# Mutating a minibinder against AP complex subunit sigma

The target is AP complex subunit sigma from Mesangiospermae.

Target sequence: MIRAVMVMNTQGKPRLAKFYDFQPPEKQQELIRSVYGGFLCSRAENVSNFVQADAIFGPDTLMVYKHYATLYFVFVFDSSENELAMLDLIQVFVETLDKCFKNVCELDIVFNFSKMHTILDEIIFGGQVLETISAEVMKAVDEITKLEKASNAVTLVPKSVSGWQSR

Starting minibinder sequence: GAADWSEAERERIIEEYRRFLESDGYDASPEYRAKVYEALIKFIRDPESFSPEDRELMLDAGTELNAAMARANGDPGYFVFHQ

The two are predicted to dock like this:
Amino acid sequence: MIRAVMVMNTQGKPRLAKFYDFQPPEKQQELIRSVYGGFLCSRAENVSNFVQADAIFGPDTLMVYKHYATLYFVFVFDSSENELAMLDLIQVFVETLDKCFKNVCELDIVFNFSKMHTILDEIIFGGQVLETISAEVMKAVDEITKLEKASNAVTLVPKSVSGWQSR
Amino acid sequence: GAADWSEAERERIIEEYRRFLESDGYDASPEYRAKVYEALIKFIRDPESFSPEDRELMLDAGTELNAAMARANGDPGYFVFHQ
């Protein structure tokens, strides 16, 4: 299964991270910091975007990463996933973001979290690969976006107000 | 990207951040909240005064907001920035 997805800047500050297995909050922050350290080690040896993640996530765990613009994109997965397929999947994620935001940057990630969450969930759901074709991901996201805009056009109350108060 | 936002999207983001910064669920000092709001207003309405420090502050606070909203919506997979 895919265990985590992370987006962080070149200083290791997280901009988005999702854990598909349960992790308590303090552990999540530790894992994010440790992944940044693994990026530095991998970058120094640089012939591969693969990093052994056993020391961080336990046995039979790998990371793949992609540096795009000011961001590192990271997939963490176990041995049930194909390594080359994970490289392709991270490329699908980056390509989809770049199509959505036209030169995606940190501000796009942070200020469009609902859309980021929607894009990620169309690609990976519950740690399982759902879609591998960027054009199909884009179509699904565009349909969801249209439905959300149509719903918001019926009410003057922003969706985020309701979401925050509706615990 | 962000420079291409419509006026409606800009107003939505401002209102969303304002409600979050004023909410009981956000654990931050009034001084920090004021700085975040000022940086947001610069970003949206006065980009020539928007500093690298304002950018970092906005990115950090926005990441905290996103995590808080995800938990409130019952999505436990998203990380907690300040615990």

Every structure and outcome here is a computed prediction rather than a measurement.

## G1K

Is G1K predicted to be harmful or helpful?

Result: Neither, apparently, so the starting design remains the current lead. At the binder's N-terminus, G1 forms a backbone hydrogen bond with target F101. Lysine finds no lasting partner and the binder shifts, bringing its M69 against target P158. The terminal bond seems dispensable.

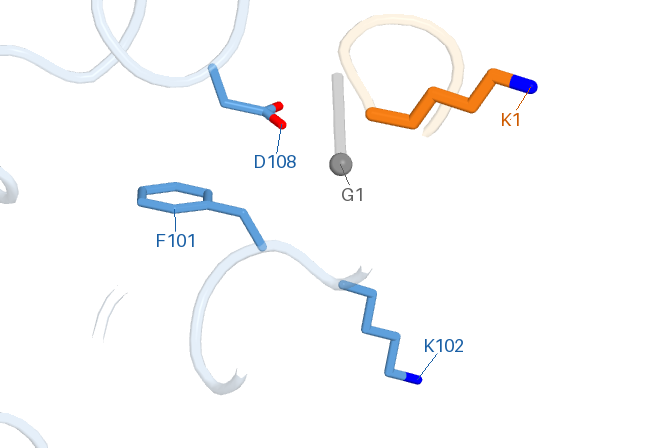
G1K near target F101, K102 and D108, with the old side chain gray, the new one orange and target residues blue. Here and below, any dashes link polar atoms that lie close in one sampled model; the description keeps to bonds found in a majority of the models.

## G62H

Would swapping the current lead for the G62H variant improve predicted binding?

Result: No, it is a setback. G62, in binder helix 3, just grazes target V110. With histidine there, the binder cannot be placed reliably. A plausible reason is that the helix passes too close to the target to admit a ring.

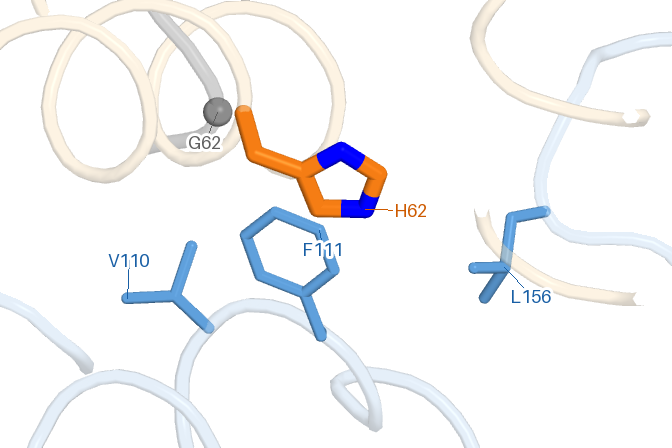
G62H with target V110, F111 and L156.

## E56L

Would the E56L variant be a stronger or a weaker predicted binder?

Result: Weaker, it seems. E56, in binder helix 3, forms a salt bridge with target R15 but also lies near the negative target E106. Leucine removes both the attraction and the repulsion, and the binding arrangement becomes uncertain. The bridge may be worth more than the repulsion costs.

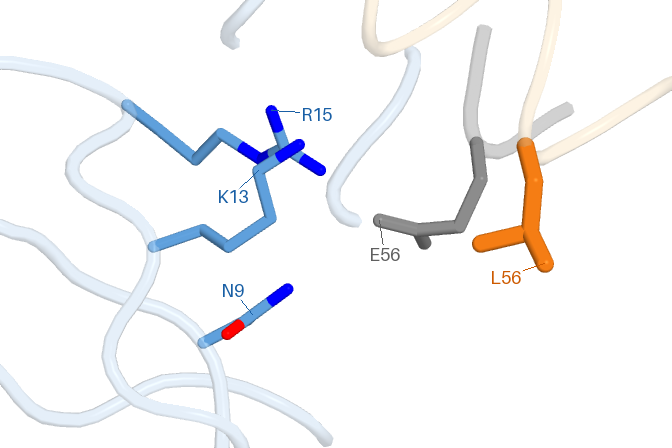
E56L with target N9, K13 and R15.

## Y17D

What effect does Y17D have on computed affinity?

Result: Nothing discernible, and the current lead stays. Y17, in binder helix 1, rests against target F111, which the short aspartate hardly reaches. Contacts in the binder's C-terminal tail also rearrange. The tyrosine ring looks replaceable, perhaps because other binder residues also cover F111.

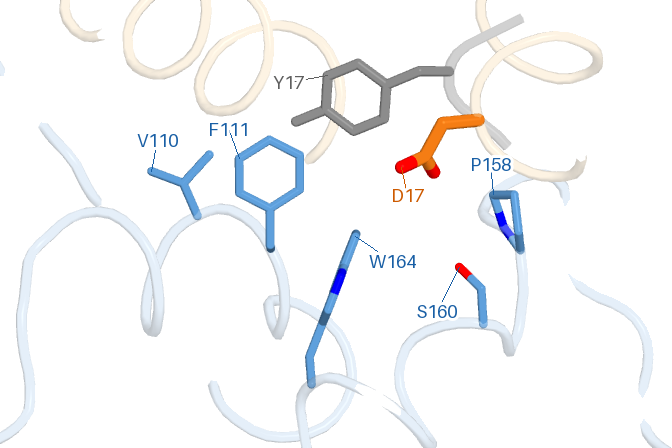
Y17D with target V110, F111, P158 and W164.

## V80F

What would you expect if V80F were applied to the binder?

Result: Expect roughly unchanged binding, so valine stays. In the binder's tail, V80 leans on target P25 while its backbone hydrogen-bonds to target Q28 and Q29. Phenylalanine only brushes those glutamines. Losing these contacts without penalty suggests that they contribute little.

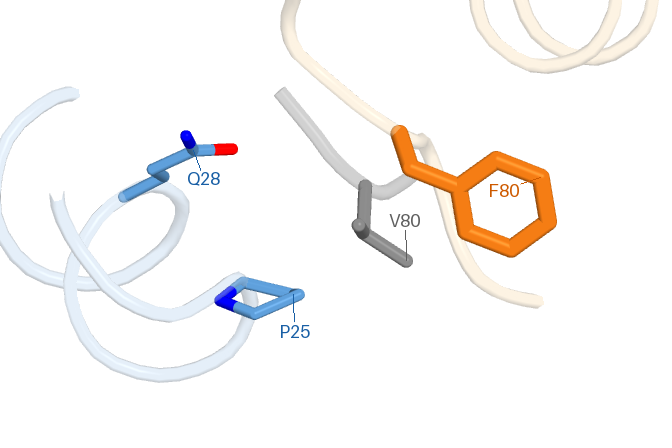
V80F with target P25 and Q28.

## L59M

Does L59M make the binder bind better in the prediction?

Result: No, it is predicted to bind worse. L59, in binder helix 3, nestles among target R15, E106, L107 and V110. Methionine is also hydrophobic, yet it yields no dependable model of the complex. This spot may need leucine's branched shape, which a longer, more flexible chain cannot reproduce.

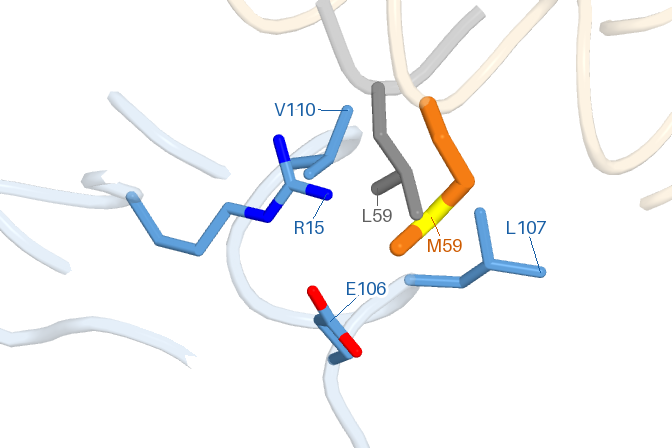
L59M with target R15, E106, L107 and V110.

## F81N

Is F81N expected to hurt or help?

Result: Neither, apparently, and it is not kept. F81, in the binder's tail, lies against target P14, with its backbone bonded to target Q29. Asparagine merely skims target P14 and R15, and the binder repositions. An aromatic ring seems unnecessary this far along the tail.

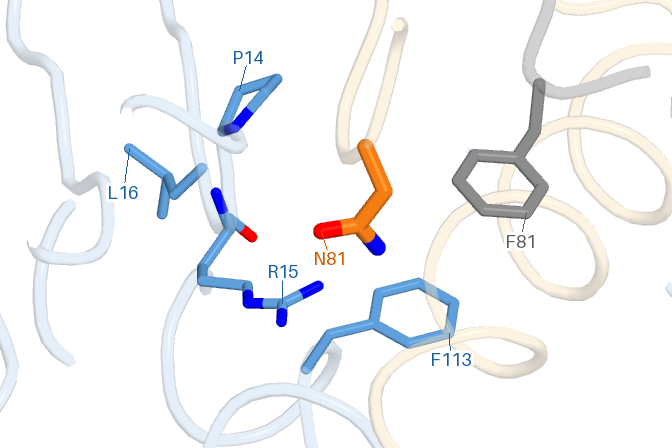
F81N with target P14, R15, L16 and F113, the old binder overlaid on the new pose.

## A61G

Would replacing the current lead with the A61G variant improve modelled binding?

Result: Yes, it is an improvement, and this variant becomes the current lead. Neither alanine nor glycine at this site in binder helix 3 holds a steady contact with the target. The binder shifts, however, and its R12 gains a hydrogen bond to the backbone of target F111. Glycine may let the helix settle differently, but local contacts do not explain the gain.

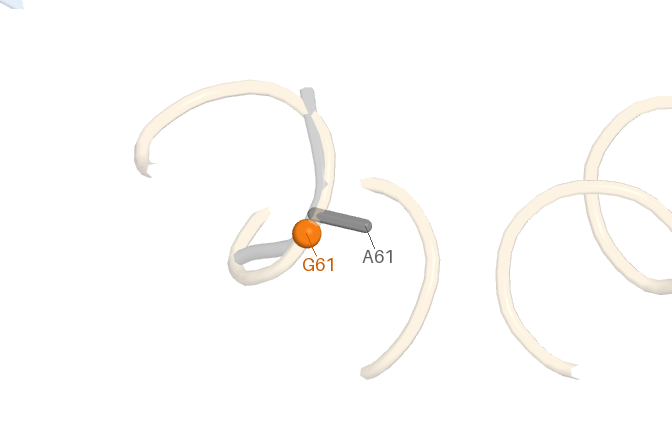
A61G, with no target residue close enough to be drawn.

## E9F

Would the E9F variant be predicted to bind more strongly or more weakly?

Result: Far more weakly, it seems. E9, in binder helix 1, has no regular target partner. Phenylalanine makes glancing contact with target F111, N112 and L156, the binder moves, and its R12 loses hydrogen bonds to target N112 and the F111 backbone. The ring may disturb useful polar contacts while offering little in return.

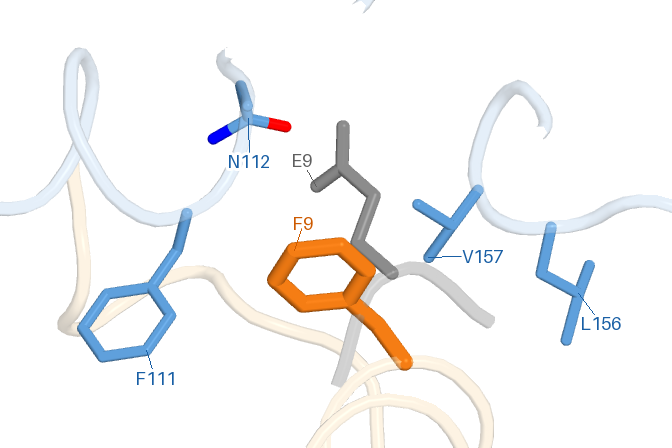
E9F with target F111, N112, L156 and V157.

## V80Q

How does V80Q affect predicted affinity?

Result: It has no discernible effect and is not carried forward. In the current lead, tail residue V80 has no persistent target contact. Glutamine restores contact with target P25 and a backbone hydrogen bond to target Q28. As with V80F, these contacts seem to come and go with little consequence.

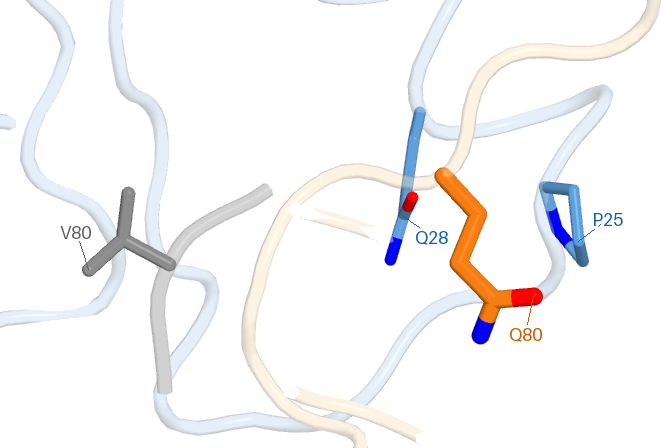
V80Q with target P25 and Q28, the old binder overlaid on the new pose.

## M58R

What would you expect from introducing M58R?

Result: Expect much weaker binding. M58, in binder helix 3, presses against target L107 and F111. With arginine, no trustworthy placement emerges. The likely cost is pushing a charge onto a hydrophobic patch, where it would have to give up surrounding water.

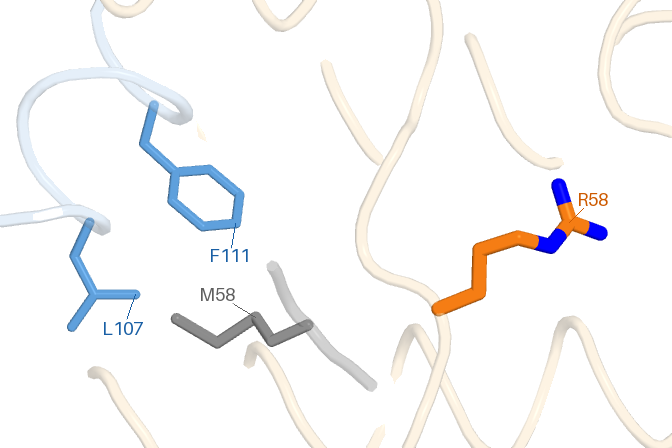
M58R with target L107 and F111, the variant overlaid on the earlier design's pose.

## R55N

Does R55N improve computed binding?

Result: No, predicted binding stays about the same, and arginine remains. R55, in binder helix 3, forms a salt bridge with target E106. Asparagine keeps no stable contact, the binder shifts, and its A2 loses a backbone hydrogen bond to target D108. Set beside E56L, this suggests that salt bridges differ in value.

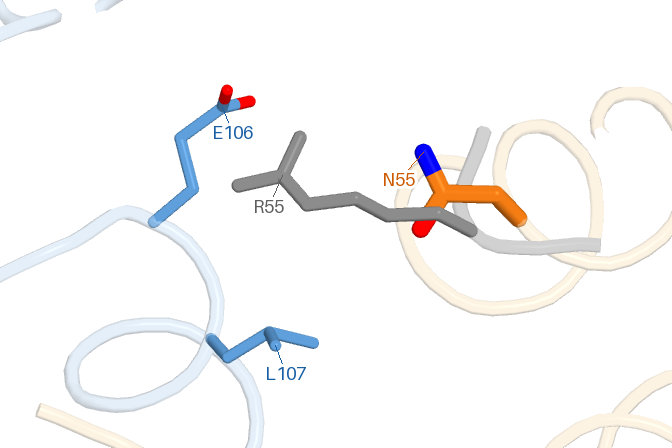
R55N with target E106 and L107.

## Y78F

Is Y78F harmful or helpful in the prediction?

Result: Neither, apparently, so tyrosine stays. In the current lead, tail residue Y78 rests only on target K18. Phenylalanine lacks the hydroxyl and, in a shifted arrangement, also meets target L16, F113 and H117. The hydroxyl looks optional, and the broader contact brings no evident benefit.

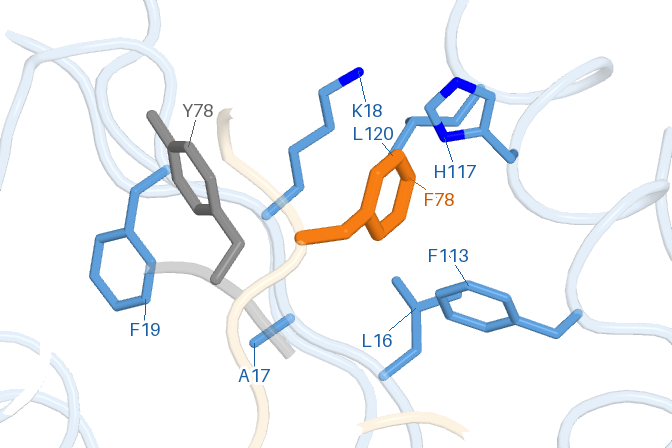
Y78F with target L16, K18, F113 and H117.

## Y78L

Would trading the current lead for the Y78L variant improve predicted binding?

Result: No, it is a lateral change and is not kept. Where binder Y78 leans on target K18, leucine only grazes target A17, K18 and Q28. Even the aromatic ring appears optional in this background.

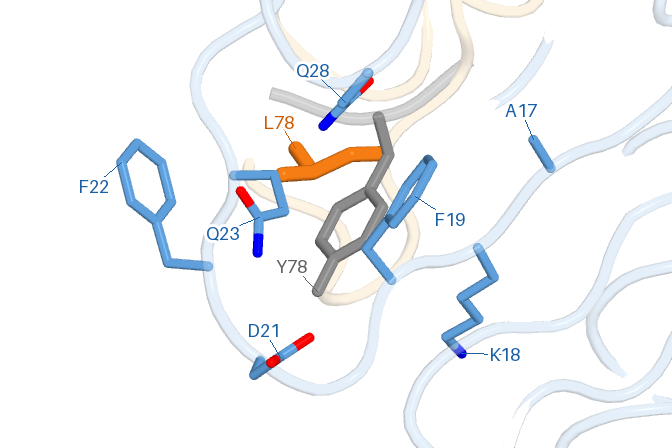
Y78L with target A17, K18, F19 and Q28.

## D75L

Would D75L make a stronger or a weaker predicted binder?

Result: Stronger, it seems, so D75L joins A61G in the current lead. D75, in the loop after binder helix 3, paired with target K18 and H117 in the starting design but has no steady partner after A61G. Leucine settles against target H117. Meanwhile, binder Y17 gains a hydrogen bond to the backbone of target V110, and binder R12 loses its bond to target F111. Exchanging an idle charge for nonpolar contact plausibly explains the gain.

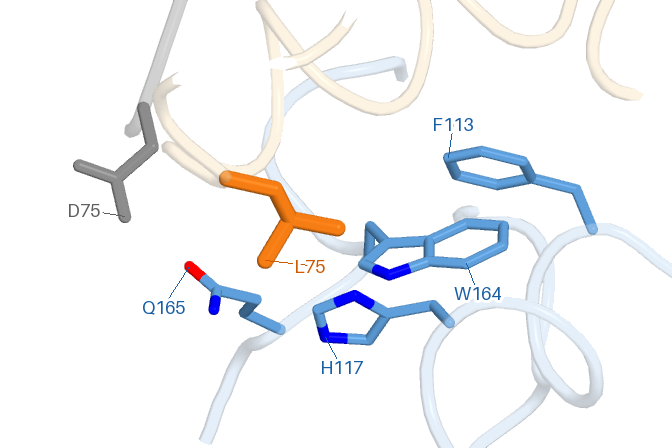
D75L with target F113, H117 and W164, the old binder overlaid on the new pose.

## Y17R

What does Y17R do to modelled affinity?

Result: Predicted affinity increases, and the current lead now carries Y17R + A61G + D75L. Like tyrosine, arginine in binder helix 1 lies against target F111 and hydrogen-bonds to the backbone of target V110. Elsewhere, binder F20 gains contact with target V157, while binder A2 loses its bond to target D108.

The local contacts are alike, so they do not settle the cause. Arginine's long chain and hydrogen-bond donors may suit a ring beside a backbone carbonyl. Since aspartate was tolerated in the starting design, a simple charge preference is doubtful.

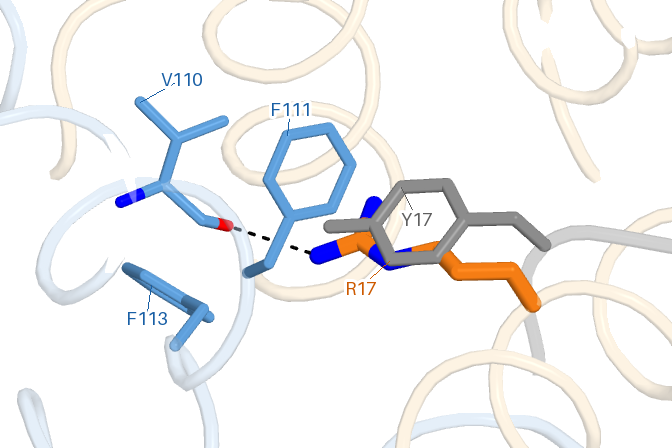
Y17R with target V110, F111 and F113.

## M58L

What would you expect if the binder carried M58L?

Result: Expect weaker binding, most likely. Leucine in binder helix 3 touches target L107 and F111 just as methionine does. However, binder W5 loses contact with target L107, and binder F20 with target V157. Together with M58R, this suggests that the site needs both nonpolar character and methionine's pliable, unbranched shape.

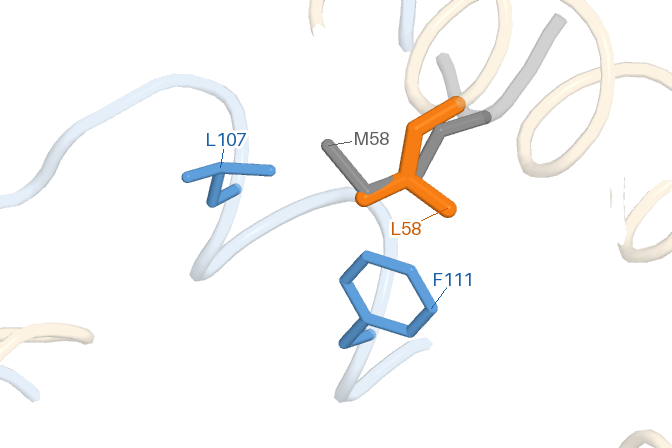
M58L with target L107 and F111.

## T63R

Is T63R predicted to make the binder bind better?

Result: No, computed binding is far worse. T63, in binder helix 3, sits against target R15, and the arginine variant cannot be positioned with confidence. A long, positive side chain beside the target's own arginine probably brings both crowding and repulsion.

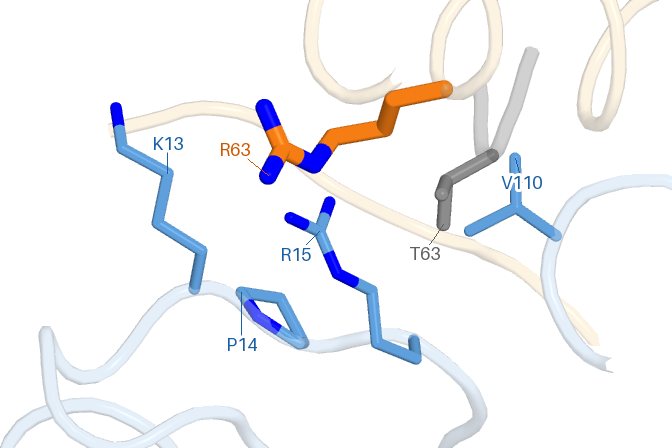
T63R with target K13, P14, R15 and V110.

## Y17R + A61G + D75L

The best design overall carries Y17R + A61G + D75L. It is predicted to bind far better than the starting design, and its interface is modelled with confidence.

Final sequence: GAADWSEAERERIIEERRRFLESDGYDASPEYRAKVYEALIKFIRDPESFSPEDRELMLDGGTELNAAMARANGLPGYFVFHQ

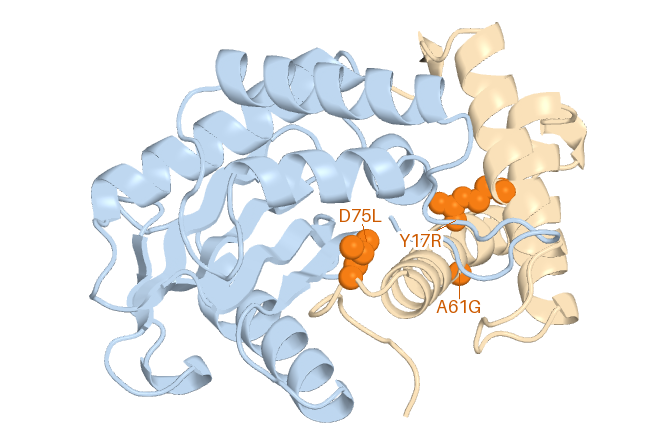
The whole final complex, with the target pale blue, the binder pale orange and the side chains that differ from the start as orange spheres.

## What this target wants from a binder

The predictions favor a closely fitted hydrophobic cover over target L107, V110 and F111. Binder M58 and L59 are central, supported by W5, I13, L40 and F43, which were not varied. Shape appears to matter, since methionine is preferred to leucine at 58 and leucine to methionine at 59.

Around that patch, they favor arginine at binder position 17, reaching target F111 and the V110 backbone, and leucine at 75, which ends up against target H117 and L156. Glycine is preferred at 61 and 62, and compact threonine at 63. Acidic residues appear to suit the region of target K13 and R15: binder D60 bridges to both, and glutamate beats leucine at 56, although that salt bridge is absent from the final model.

The binder's tail attaches through backbone hydrogen bonds from G77 and F79 to target F19 and A17, with F79 also resting on target P14 and I32. Those binder positions are untested, while 78, 80 and 81 tolerate the mutations tried, as do 1 and 55.

The predictions argue against a charge facing the hydrophobic patch at binder position 58, a large positive residue beside target R15 at 63, and bulky rings at 9 or 62.